Scientist: The target is a YafO family toxin from a type II toxin-antitoxin system of Enterobacterales, and the starting design is a 63-residue minibinder.

Target: MSSSNNYCGIVYRTKKFADACLKNPEGEQLYNAFKDHWLKGYSPFFGKDILFARPDEALTLHIRHSHADSGQYEPEDSNKQHSAKESCWKKWKDGYVYRVPTSDSWLIYAVNENRDAMVMDYIHKAHEVTQCIQYMDQYIEITYSFLSYTKCNQMPYDEDPFDDKWLIENQNQ

Starting design: MKKRDLTEEELQELLDYFFFESDRGESAFFSVRVDDDVNKEQIRAFVERYARENGLEVSIKIS

Co-folded model of the target and the binder:
Amino acid sequence: MSSSNNYCGIVYRTKKFADACLKNPEGEQLYNAFKDHWLKGYSPFFGKDILFARPDEALTLHIRHSHADSGQYEPEDSNKQHSAKESCWKKWKDGYVYRVPTSDSWLIYAVNENRDAMVMDYIHKAHEVTQCIQYMDQYIEITYSFLSYTKCNQMPYDEDPFDDKWLIENQNQ
Amino acid sequence: MKKRDLTEEELQELLDYFFFESDRGESAFFSVRVDDDVNKEQIRAFVERYARENGLEVSIKIS
């Protein structure tokens, strides 16, 4: 198992996220798992990671969501999405790269041009919650404050933060 | 001259969303943009008290 940090960037969090994690029995473990995902490039507790497609401003600001293993799974005999089933998560944790698992529990974060990550929230029932424009507007405002603080632009929406160019060994050039 | 004070609930909401901590244990940062009629000194005092009560150094930007 590789445990070294491979990717550049500083991870930040809001007080709201930190407080939400404290209310969850596994809260600090979730944050540490995200740091593994972001800085080492892999965590068994995070699957699909993707930009928000809507609203357009969230996409442009490089606001992402990463699907966490919440322990809530689609039943194995359901006709629904295999990626949300416990068996998919188990194979993922065993290193079997067949299908990236998904969940309805999302960690929401933004990325600046230095690959720093601002972790803003951890939400359940995320498909329903993120349809509410007021939630997305809030994440947009937090992102602007993050960019102002770090004094840099967002990572361009078409840039892949997991591309090899972001490995620490490639940043010294 | 008279600025609008925020309620305790409004102050807590700003703190929740705009108080940032890094994974390196660096100083905390608070950054928010508010309307010109808002009492910025009240917000600063609230955030400074929170930081002091929690043993944090904080950099504050209110615009």

How does it sit?

Colleague: The binder's first strand pairs with the target's strand around Val11 and Arg13. Binder Phe18 and Phe20 rest against the target helix bearing Ile142 and Ser145, while binder Leu15, Asp16, Phe19 and Tyr50 gather around target Lys15. None of these binders has been made or tested; structures and outcomes alike are computed.

Scientist: The first trial is Asp23Arg. This binder loop residue hydrogen-bonds to target Val11 through backbone and side chain, and touches target Lys35. Does the replacement hurt or help?

Colleague: It hurts predicted binding badly, leaving no reliable pose. A long, positive side chain probably fits poorly beside target Lys35.

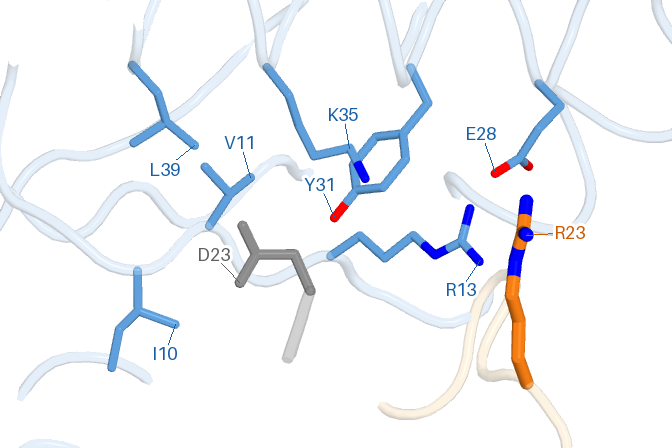
Asp23Arg overlaid on the earlier pose near Val11 and Lys35, with the old side chain gray, the new one orange and target residues blue. Throughout, dashed lines are the polar contacts of just the one model drawn; the text goes by what most predictions agree on, which may be fewer bonds.

Scientist: How does Asp23Pro, at the same Val11 contact, affect the bound state?

Colleague: The modelled complex is destabilised. Proline touches target Tyr12 instead, and binder Glu21 loses its bonds to target Arg13. Lacking a backbone NH, proline may disrupt the strand pairing.

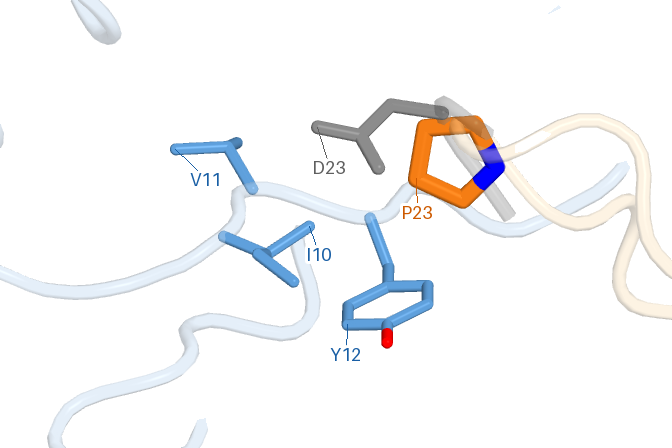
Asp23Pro near target Val11 and Tyr12, with the old binder overlaid on the new pose.

Scientist: Binder Tyr17, in the first helix, touches target Lys16, Gln138 and Ile142, hydrogen-bonding to Gln138. How would you categorise Tyr17His?

Colleague: Affinity-neutral, as predicted. Histidine keeps all those contacts, so the larger ring seems dispensable.

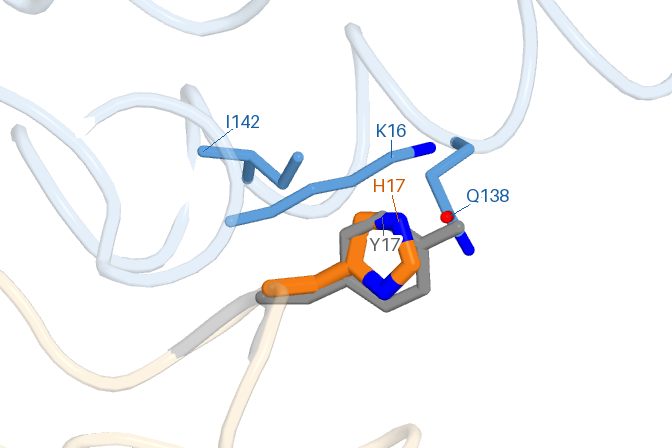
Tyr17His with target Lys16, Gln138 and Ile142.

Scientist: Binder Phe20, on the first strand, nestles among target Thr14, Met118, Ile142 and Ser145. Does Phe20Arg hurt or help?

Colleague: It hurts predicted binding severely, and no dependable pose emerges. Burying a charge in this largely nonpolar pocket is probably costly.

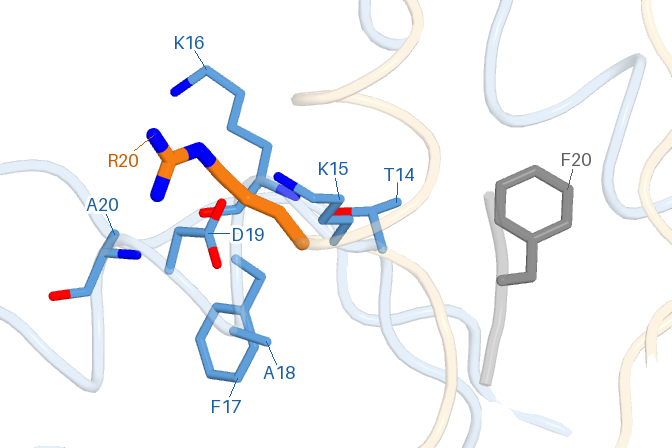
Phe20Arg overlaid on the earlier pose near target Thr14, Lys15 and Lys16.

Scientist: Binder Tyr50, in the second helix, leans on target Lys15. What does Tyr50Lys do to the complex?

Colleague: It is predicted to destabilise it. Lys50 makes no lasting contact, and binder Asp16 loses its salt bridge to Lys15. Like charges may be repelling.

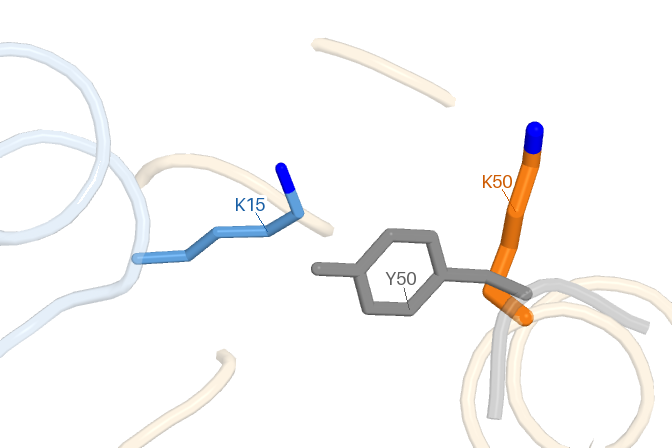
Tyr50Lys with target Lys15.

Scientist: Binder Phe19 lies against target Lys15, and their backbones hydrogen-bond. Which category fits Phe19Gln?

Colleague: Strongly affinity-reducing in the prediction, with no trustworthy pose. The ring likely cradles the lysine's hydrocarbon stem in a way polar glutamine cannot.

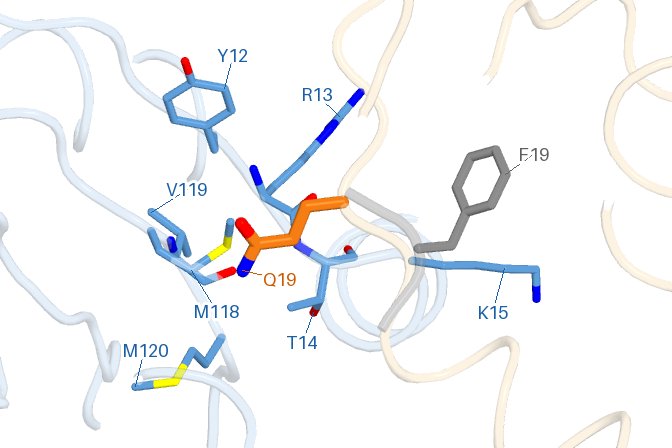
Phe19Gln overlaid on the earlier pose near target Arg13, Thr14 and Lys15.

Scientist: Binder Leu15, in the first helix, also touches target Lys15. Does Leu15Val help or hurt?

Colleague: It hurts computed binding. Valine still reaches Lys15, so the contacts don't explain it, though side chains branched at the beta carbon tend to suit helices poorly.

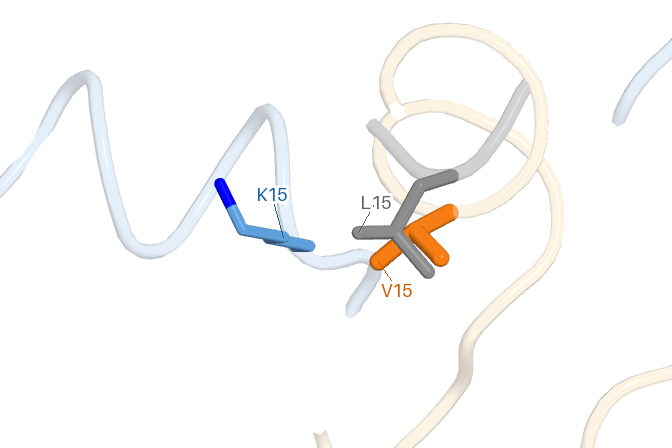
Leu15Val with target Lys15.

Scientist: Binder Phe18 rests on target Glu141, Ile142 and Ser145. How does Phe18Ile affect the bound state?

Colleague: The predicted state is greatly destabilised, and the pose becomes uncertain. Covering this helix face may take a broad, flat ring.

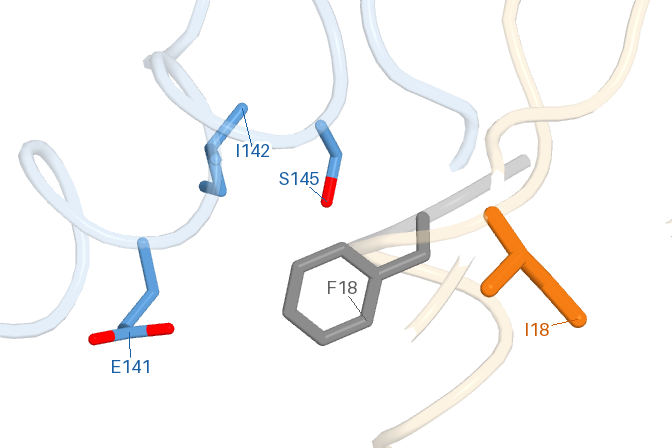
Phe18Ile with target Glu141, Ile142 and Ser145.

Scientist: Back to binder Tyr17, against target Lys16, Gln138 and Ile142. How would you class Tyr17Asn?

Colleague: Affinity-enhancing, by prediction, and it becomes the best design so far. Asparagine still touches Gln138 and Ile142. Binder Glu13 now supplies the hydrogen bond to Gln138, and binder Asp16 settles against Lys16. Perhaps the smaller side chain lets its neighbours approach.

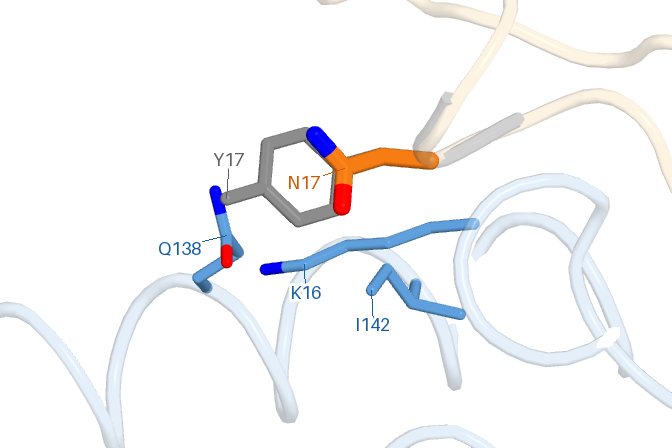
Tyr17Asn with target Lys16, Gln138 and Ile142.

Scientist: With Asn17 carried forward, binder Asp23 keeps its backbone bond to target Val11 and touches Lys35. Does Asp23Phe hurt or help?

Colleague: It hurts predicted binding greatly. The ring lies against target Arg13 and Tyr31, and the Val11 bond disappears. Its bulk probably displaces the loop.

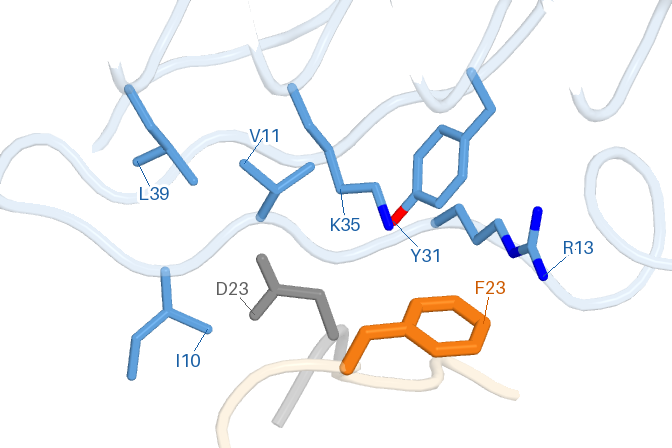
Asp23Phe with target Val11, Arg13, Tyr31 and Lys35.

Scientist: What is the impact of Leu15Ile, where the binder's leucine meets target Lys15?

Colleague: The modelled complex is heavily destabilised, with no convincing pose. Isoleucine matches leucine in size but shares valine's beta branch, suggesting that shape matters here.

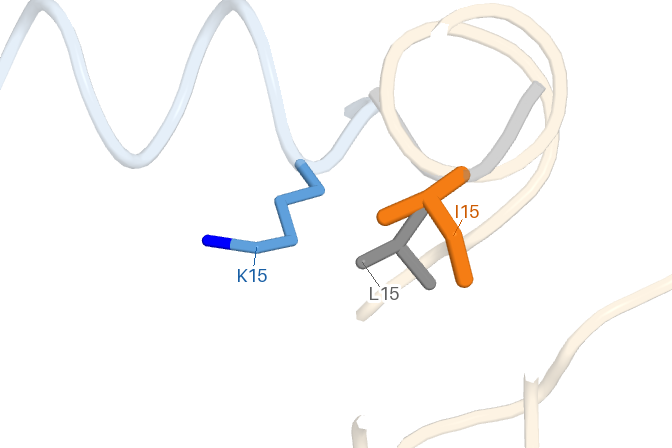
Leu15Ile with target Lys15.

Scientist: Binder Glu21 pairs backbones with target Arg13 and forms a salt bridge to it. How would you categorise Glu21Phe?

Colleague: Predicted to be affinity-enhancing, giving a new best design so far. The salt bridge goes, the backbone bond stays, and the ring meets target Lys15 and Ala18. Binder Asp23 regains its side-chain bond to the Val11 backbone, and binder Ser31 and Arg33 add contacts with target Ser145 and Tyr144. Nonpolar packing apparently outweighs the charge pair.

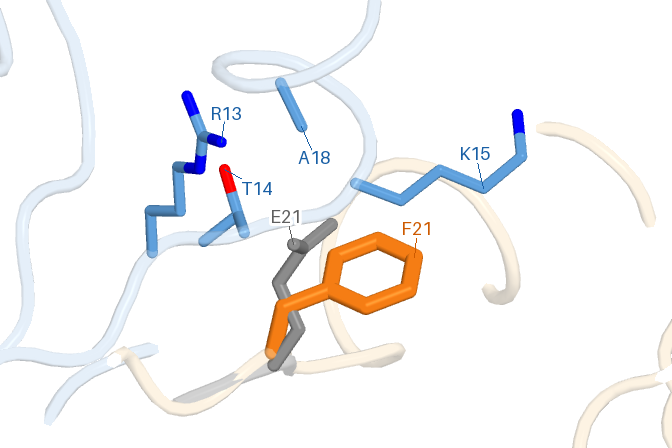
Glu21Phe with target Arg13, Lys15 and Ala18.

Scientist: With Asn17 and Phe21 in place, binder Phe20 touches target Thr14, Met118, Ile142, Ser145 and Phe146. Does Phe20Ile help or hurt?

Colleague: Neither, in the prediction, so Phe20 stays. Isoleucine keeps Thr14 and Met118 and gains Tyr12, but loses the helix contacts. Given the arginine result, nonpolar character seems more important than a ring.

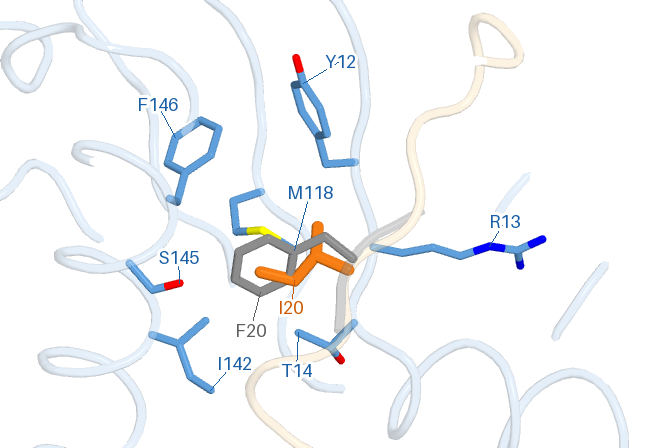
Phe20Ile with target Tyr12, Thr14, Met118 and Ile142.

Scientist: Binder Ser22, on the first strand, touches target Tyr12. How does Ser22Pro affect the bound state?

Colleague: Its computed stability is essentially unaltered, and serine stays. Proline keeps the Tyr12 contact. Binder Ser59 gains target Tyr149 while binder Arg24 and Arg33 lose contacts, changes that may offset each other.

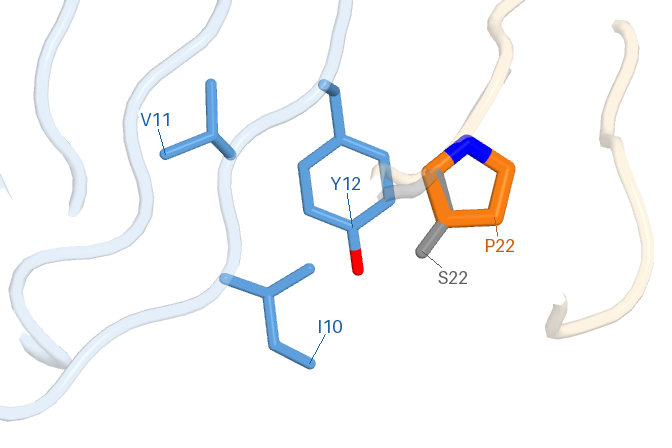
Ser22Pro with target Ile10, Val11 and Tyr12.

Scientist: Binder Asp23 holds target Val11 by backbone and side chain, beside Lys35. Which category fits Asp23Tyr?

Colleague: Strongly affinity-reducing, as modelled. Tyrosine keeps the backbone bond and touches both residues, but the side-chain bond is lost. This spot seems to favour a compact hydrogen-bond acceptor.

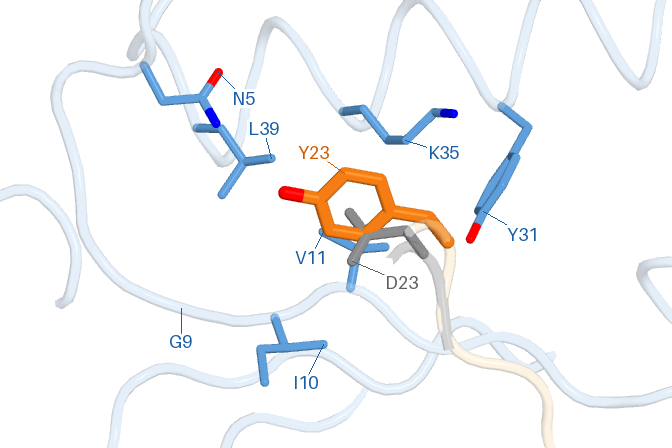
Asp23Tyr with target Val11, Tyr31 and Lys35.

Scientist: Does Ser22Thr hurt or help, where the binder's serine meets target Tyr12?

Colleague: It hurts predicted binding. Threonine still touches Tyr12, but binder Asp23 loses its side-chain bond to Val11. The added branch may nudge the loop, which proline apparently avoids.

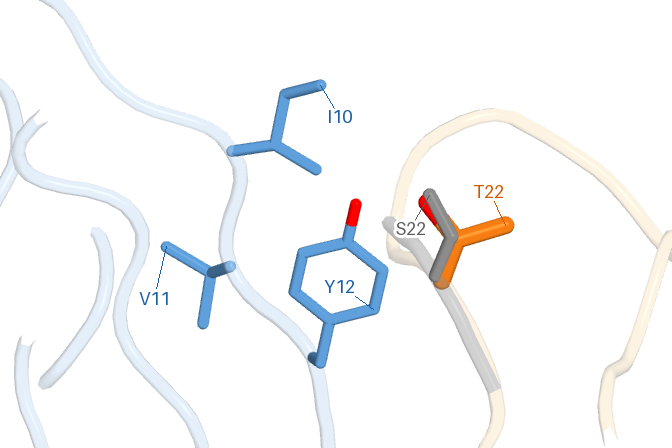
Ser22Thr with target Ile10, Val11 and Tyr12.

Scientist: Binder Glu13, in the first helix, hydrogen-bonds to target Gln138. What does Glu13Leu do to the complex?

Colleague: Predicted stability is about unchanged, so Glu13 stays. Leucine finds no steady partner, and binder Arg33 loses target Glu141 and Tyr144. These contacts probably contribute little.

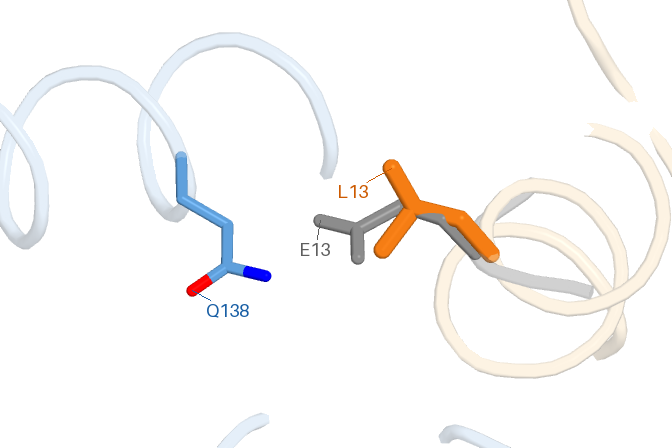
Glu13Leu with target Gln138.

Scientist: Which design is best overall?

Colleague: The one carrying Tyr17Asn and Glu21Phe. It is predicted to bind far better than the start, with a confidently modelled interface.

Final design: MKKRDLTEEELQELLDNFFFFSDRGESAFFSVRVDDDVNKEQIRAFVERYARENGLEVSIKIS

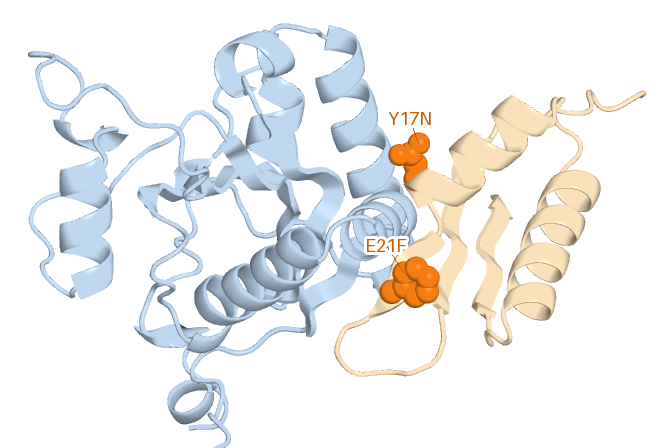
The final complex, with the target pale blue, the binder pale orange and the side chains at Tyr17Asn and Glu21Phe as orange spheres.

Scientist: What does this target want from a binder?

Colleague: The predictions favour a strand whose backbone pairs with target Val11, Arg13 and Lys15. Around target Lys15, they favour leucine at binder position 15 and aromatic rings at 19, 21 and 50. Binder position 18 prefers phenylalanine against the target helix, while 20 needs a nonpolar side chain, with phenylalanine and isoleucine faring alike. Aspartate suits 23, asparagine beats the rings tried at 17, serine or proline serves at 22, and 13 seems tolerant.

They disfavour positive charge at binder positions 20, 23 and 50, beta branching at 15, 18 and 22, glutamine at 19, and rings or proline at 23.